# Editing a nanobody against an ArsR-family regulator

The target is an ArsR-family DNA-binding transcriptional regulator from Asanoa, possibly a single domain of it: MTTMPQPSREQLDISRVLEALSNPIRQRVVAQLAATTDFRFTCGELLPDLPKSTATHHWRMLRDSGVVGVQRNGREFRAALRRDDLDARFPGLLDAVLTAVVPAHTELS

The starting binder is a 115-residue nanobody: EVQLVESGGGLVQAGESLRLSCAASGSTSNIMAMGWYRQPPGKQREGVAAILVYGGTSYAESVKGRFAISKANAKNTVYLQMNSLRPEDTAVYYCKVGKVYREYWGQGTQVTVSS

Predicted complex (target, then binder):
């Protein structure tokens, strides 16, 4: 299992993080990851309905900003939210974003 | 405030199947994930399976291919189909529901698998 390249905690940059969090697709990924920290989901499981090139773009944005860490295990890529690093560098930022996020198409009725 | 009611546990022989259900009620909007955990005798609670609000699933390696998680959106219910049960699967099984800031746990249901 190999961690994909990512910035260290000290290298996290507010402009890069805000850019990564500015998009509804990436917000959806982050909200799902925030709600279940004990499981690692594949990149495909987190974003199942997108063309490969579009999904690759969103994962690059999340990984390069340091919002998400990705680990490779064979052919699978699994994501986790870097909450501790984000909270240490930017206290309150992730929580404010997540408070504003509302699932667009899902209601468990 | 979410309330969870688990059912479907029991005593079975190795190789048999069980289906666990967990019905969520109360403030169920903004649920982002649902899942199953288990605590074997004398061990830490461990994750078994989870399903995301948008449909993705994840499983512990020890249960892949034998267990299947699913949900019924209209009923706010998550299911765990457990096939080919082994004595090692003996545990108290807990339902968990995750919102962004909160998690809610069921009371647990005992699953005992005898040789």
């Amino acid at each position: 299992m190999t961690t994909m390249p990512q910035p260290s905690r000290e290298q996290l940059d507010i402009s890069r993080v805000l850019e990564a969090l500015s998009n509804p697709i990436r917000q959806r990924v982050v909200a799902q990851l925030a709600a279940t920290t004990d499981f690692r989901f594949t990149c495909g499981e987190l974003l199942p309905d997108l063309p490969k090139s579009t999904a690759t773009h969103h994962w690059r944005m999340l990984r390069d900003s340091g919002v998400v860490g990705v680990q490779r295990n064979g052919r699978e890529f699994r994501a986790a939210l870097r909450r501790d690093d984000l909270d240490a560098r930017f206290p309150g930022l992730l929580d404010a974003v997540l408070t504003a996020v509302v699932p667009a198409h899902t209601e468990l009725s | 405030e979410v309330q969870l009611v688990e059912s479907g546990g029991g005593l079975v022989q190795a190789g048999e199947s069980l289906r666990l259900s967990c019905a969520a009620s109360g403030s169920t909007s903004n649920i982002m994930a649902m899942g199953w955990y288990r605590q074997p005798p004398g061990k830490q609670r461990e994750g078994v399976a989870a399903i995301l609000v948008y449909g993705g699933t994840s499983y512990a390696e020890s249960v892949k291919g034998r267990f299947a998680i699913s949900k019924a959106n209209a009923k706010n219910t998550v299911y765990l189909q457990m096939n080919s049960l082994r004595p090692e699967d003996t545990a108290v099984y807990y339902c968990k529901v995750g919102k962004v800031y909160r998690e809610y746990w069921g009371q647990g249901t005992q699953v005992t698998v005898s040789s």

The site includes the target's helical residues A31, Q32, A35, E45 and L46, a loop bearing T36, D38, F39, R40 and F41, and R78 on a strand. Helical L98 and T99 lead toward V102, near the C-terminus.

All structures and binding outcomes here are computational predictions, not measured results. Numbering is sequential along each chain, without an antibody numbering scheme. Replacements are always in the binder, and each variant is compared with the baseline, the best design so far.

## L52F/K99M

L52 in CDR2 rests against the target's Q32, F41 and L46, while K99 in CDR3 grazes its A35. The model says L52F/K99M greatly weakens the interface.

F52 adds a contact with the target's T36 and M99 stays peripheral, but the binder's S58 loses its hydrogen bond to the target's R40 backbone. The ring may be too bulky, though this pair cannot separate the two replacements.

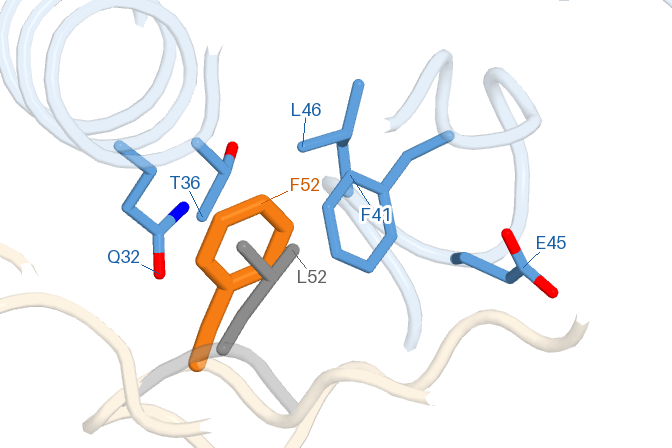
L52F beside target residues Q32, T36, F41 and L46, with the old side chain gray, the new one orange and the target blue. Only one of the repeated predictions is pictured each time, with dashes for its possible hydrogen bonds; the text follows the consensus of the predictions, so the two can differ.

## Y54T

Y54 in CDR2 lies against the target's R28 and Q32, with a backbone hydrogen bond to Q32. The predicted effect of Y54T on binding is favorable.

T54 hydrogen-bonds to the target's Q32 and E45 backbone and touches P48. A short polar side chain seems to suit this spot, even though the binder's K96 loses its salt bridge to the target's D38. Y54T joins the baseline.

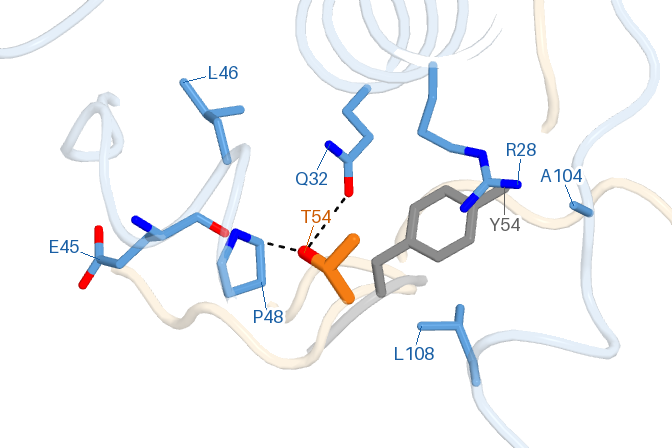
Y54T with the target's R28, Q32, E45 and P48.

## A50G

A50 in CDR2 sits against the target's F39. For A50G, the computed verdict is unfavorable.

G50 only brushes the target's F39 and F41. Removing the methyl group probably leaves a hydrophobic gap, and the returning K96 salt bridge does not compensate.

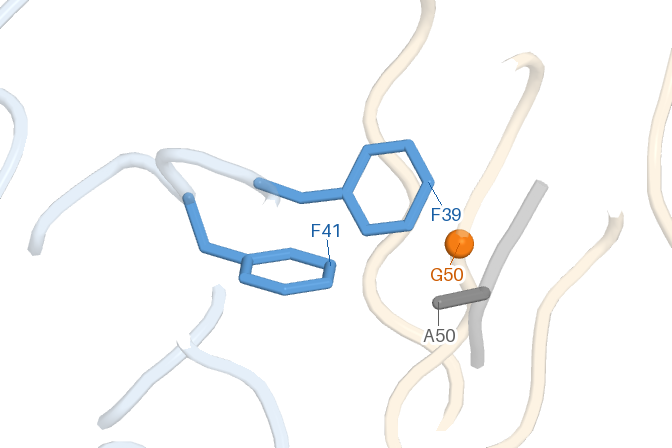
A50G near the target's F39 and F41.

## S58V

S58 in CDR2 touches the target's F39 and F41 and hydrogen-bonds to its R40 backbone. The expected effect of S58V on binding is negative.

Valine keeps the aromatic contacts but has no hydroxyl to offer the backbone, a likely cause of the decline. The binder's T54 also lets go of the target's E45 and P48.

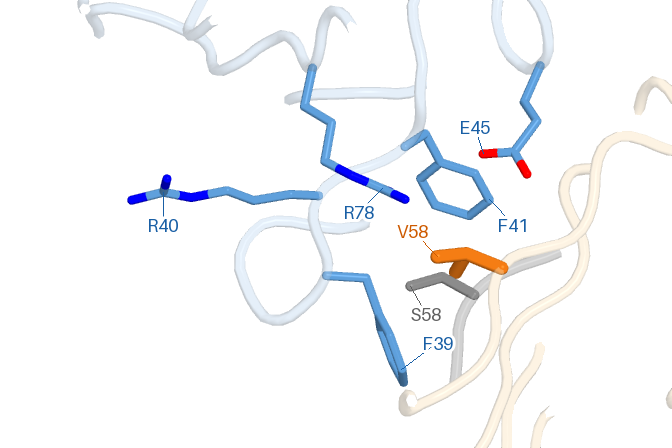
S58V with the target's F39, R40 and F41.

## A50N/S58D

Both A50 and S58 meet the target's F39, and S58 also reaches F41 and the R40 backbone. According to the model, A50N/S58D leaves a much weaker interface.

N50 contacts both target rings, while D58 preserves the serine's interactions and adds packing against R40. These contacts do not explain the drop, although burying a polar amide against phenylalanines could be costly.

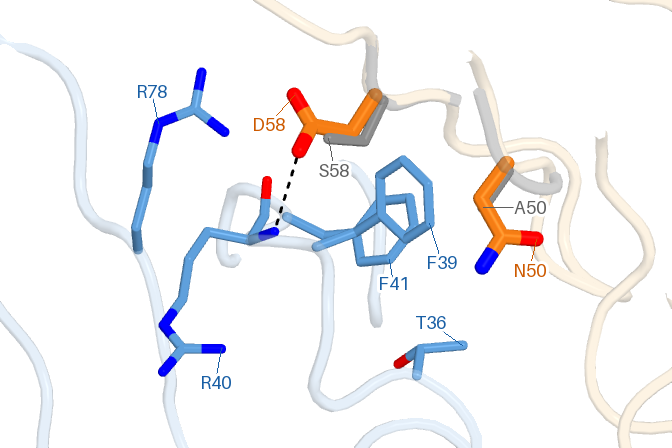
A50N/S58D beside the target's F39, R40 and F41.

## K99V

The binder's K99 makes only glancing contact with the target's A35. The modelled effect of K99V on binding is about neutral.

V99 has no lasting contact with the target, suggesting that this position contributes little. The baseline keeps lysine.

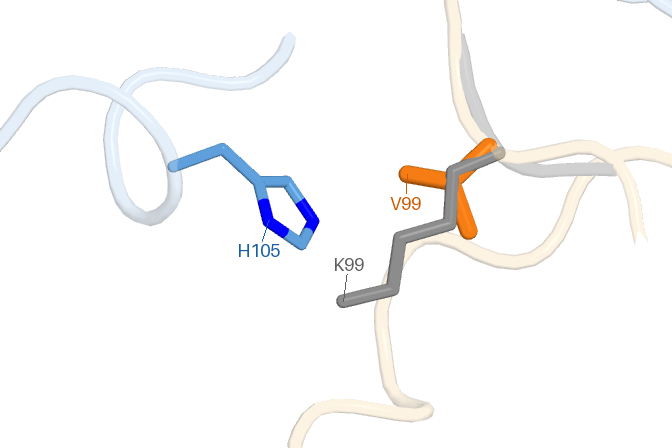
K99V with the target's H105.

## A50Y/G56V

A50 touches the target's F39, and G56, also in CDR2, skims its F41 and E45. The prediction for A50Y/G56V is strongly unfavorable.

The nanobody shifts, putting Y50 against the target's R40 and F41 and V56 against E45. Binder framework residue Y37 loses its hold on the target's D38 and F39. Added bulk at either position could be displacing the binder.

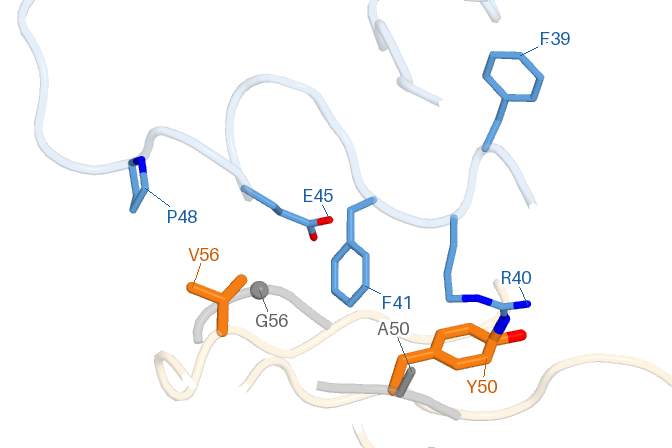
A50Y/G56V among the target's F39, R40, F41 and E45.

## L52R/G98Y

L52 nestles among the target's Q32, F41 and L46, while G98 in CDR3 just reaches its A35. The predicted effect of L52R/G98Y on binding is sharply negative.

The model no longer places the binder with confidence. A charge in a largely hydrophobic niche and a ring in place of glycine are both plausible causes.

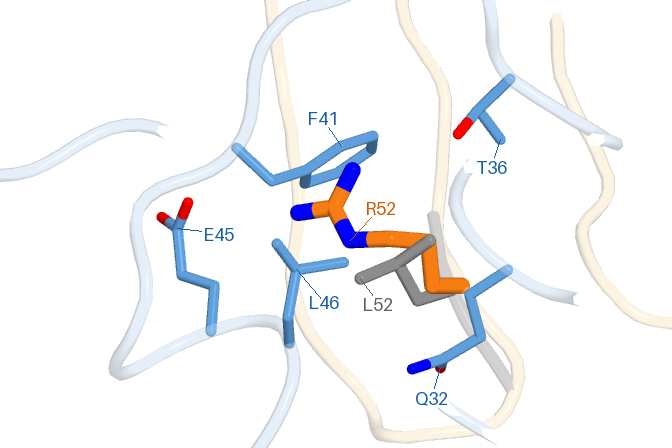
L52R laid onto the baseline's pose, near the target's Q32, F41 and L46.

## S58D

Here S58, which touches the target's F39 and F41 and bonds to its R40 backbone, is replaced alone. The model says S58D strengthens the interface.

D58 retains those interactions and also packs against R40. A carboxylate plausibly suits a region containing the target's positive R40 and R78. The result also points to asparagine as the liability in A50N/S58D. The baseline now carries Y54T/S58D.

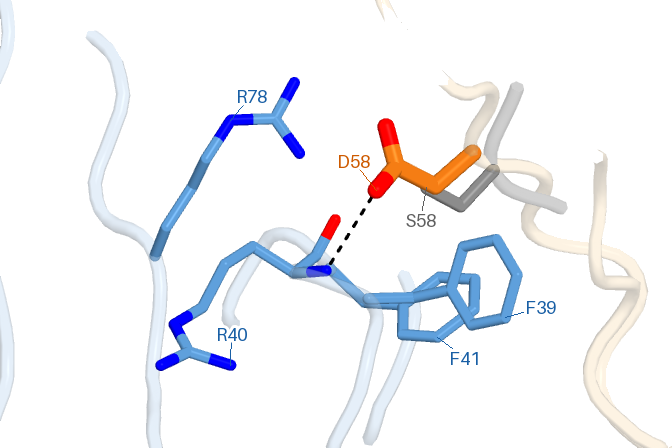
S58D with the target's F39, R40, F41 and R78.

## T28I/V53N

T28 in CDR1 has no persistent target contact, and V53 in CDR2 now only grazes the target's Q32. The computed effect of T28I/V53N on binding is favorable.

I28 stays off the interface, while N53 hydrogen-bonds to the target's Q32. The binder's L52 regains contact with Q32 and D58 forms a salt bridge with the target's R78, though T54 releases E45 and P48. The new amide is an appealing explanation, but neither replacement is tested alone. Both enter the baseline.

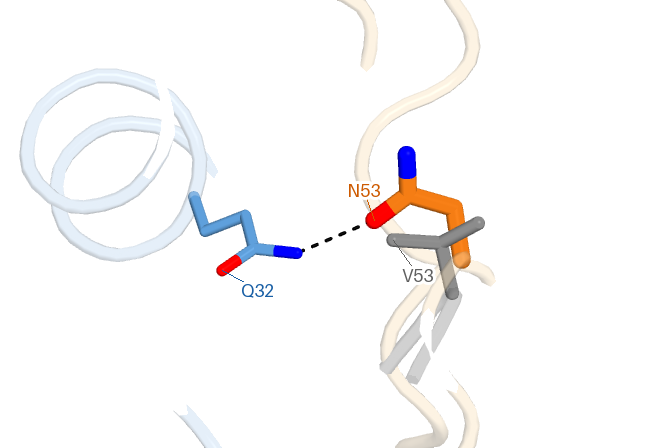
V53N next to the target's Q32.

## G56L

The binder's G56 lies lightly against the target's F41 and E45. G56L is predicted to be highly unfavorable.

L56 presses on the target's F41, E45 and L46, but the binder's L52 loses Q32 and L46, and T54 loses its bond to Q32. The new side chain appears to crowd out more useful contacts.

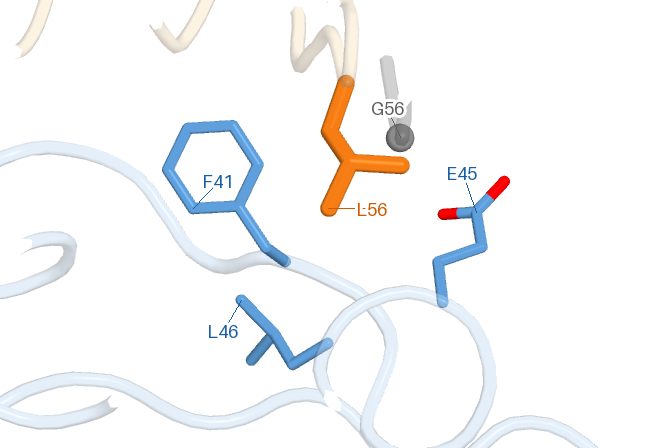
G56L beside the target's F41, E45 and L46.

## N53Q

The binder's N53 hydrogen-bonds to the target's Q32. The modelled effect of N53Q on binding is negative.

Q53 finds no stable partner. Glutamine has the same amide on a longer arm, so the extra methylene probably spoils the bonding geometry.

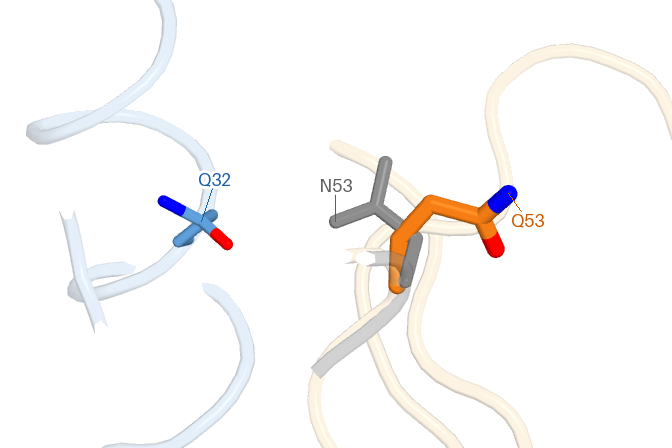
N53Q near the target's Q32.

## A50I

The binder's A50 contacts the target's F39. The model says A50I weakens the interface.

I50 reaches the target's T36, F39 and F41, but the binder's L52 parts from the target's L46. With glycine also faring worse, this space seems sized for a methyl group.

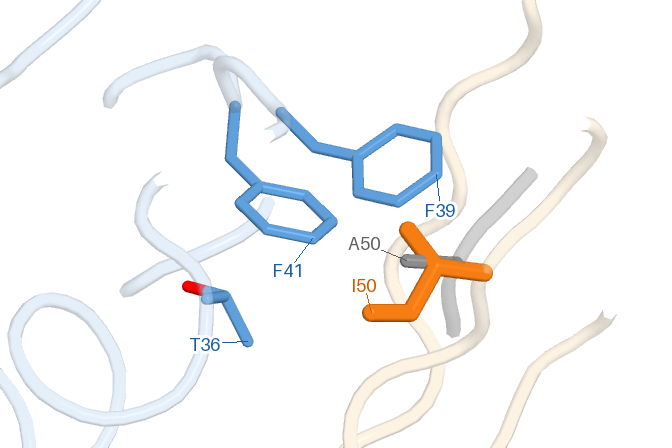
A50I with the target's T36, F39 and F41.

## A33V/G56D

A33 in CDR1 brushes the target's T36, and G56 skims its F41 and E45. The expected effect of A33V/G56D on binding is severely detrimental.

V33 contacts the target's A35 and T36, while D56 puts a negative charge against its E45. The binder's L52 loses Q32 and L46, and N53 loses its hydrogen bond. The resemblance to G56L suggests crowding at 56, perhaps worsened by repulsion, but V33 may contribute.

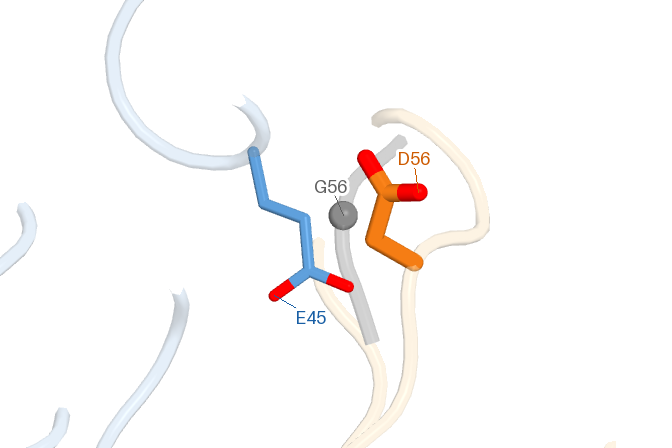
G56D next to the target's E45.

## L52F

L52, seated among the target's Q32, F41 and L46, now changes on its own. The computed result for L52F is very unfavorable.

No reliable binding arrangement emerges. Phenylalanine alone is enough to upset this baseline, which supports the idea that the niche fits leucine but not a rigid ring.

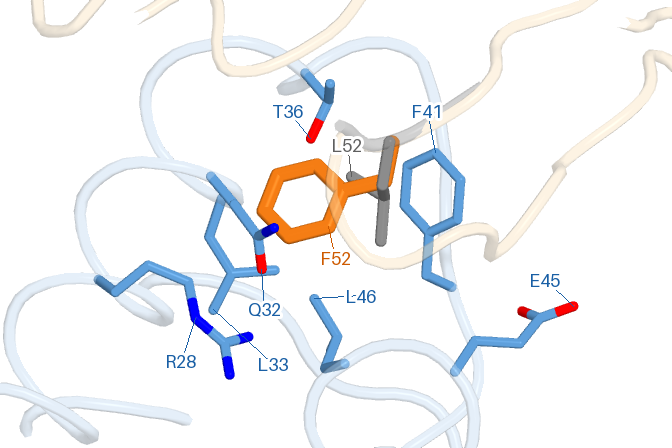
L52F overlaid on the baseline's pose, with the target's Q32, T36, F41 and L46.

## N53S/D58K

N53 hydrogen-bonds to the target's Q32. D58 touches the target's F39, R40 and F41, bonds to the R40 backbone and pairs with R78. The predicted effect of N53S/D58K on binding is strongly negative.

Both hydrogen bonds survive. K58 gains a salt bridge to the target's E45, but stops packing on R40 and brings a positive charge near R78. Charge reversal is the likelier cause, although S53 cannot be excluded.

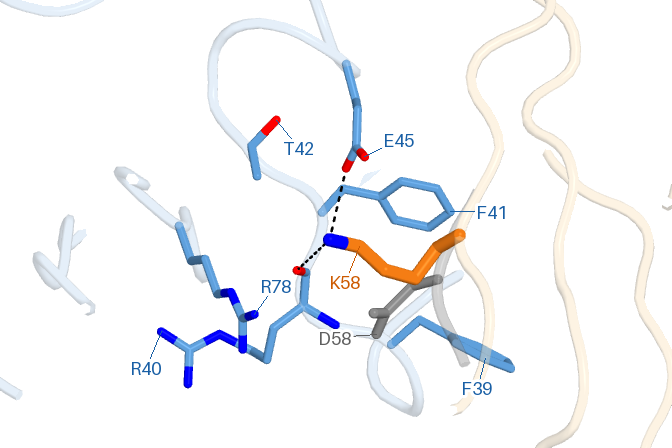
D58K with the target's F39, R40, F41, E45 and R78.

## The final design

The best design carries T28I/V53N/Y54T/S58D: EVQLVESGGGLVQAGESLRLSCAASGSISNIMAMGWYRQPPGKQREGVAAILNTGGTDYAESVKGRFAISKANAKNTVYLQMNSLRPEDTAVYYCKVGKVYREYWGQGTQVTVSS

Its interface is modelled with confidence, and its predicted binding is far better than the starting design's.

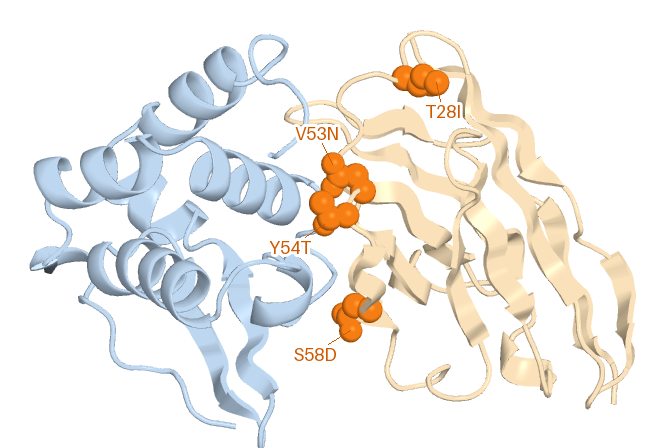
The final complex, with the target pale blue, the binder pale orange and the changed side chains as orange spheres.

## What this target wants

The predictions favor a closely fitted CDR2. Alanine at binder position 50 covers the target's F39, leucine at 52 fits among Q32, F41 and L46, and glycine at 56 appears to leave them room. Short polar side chains, N53 and T54, hydrogen-bond to the target's Q32. Aspartate at 58 engages the target's R40 backbone and complements R78.

Around this core, binder Y37 holds the target's D38 and F39, and binder M32 meets A31 and Q32. In CDR3, V100 and Y101 together cover the target's A31, L98, T99 and V102. These supporting positions were never varied.

The predictions argue against growing or shrinking the side chain at 50, a ring at 52, a longer amide at 53 and bulk at 56. At 58, they disfavor a purely hydrophobic side chain and probably a positive one. Extra contacts are a poor trade here when they displace those already made with the target's Q32 and L46.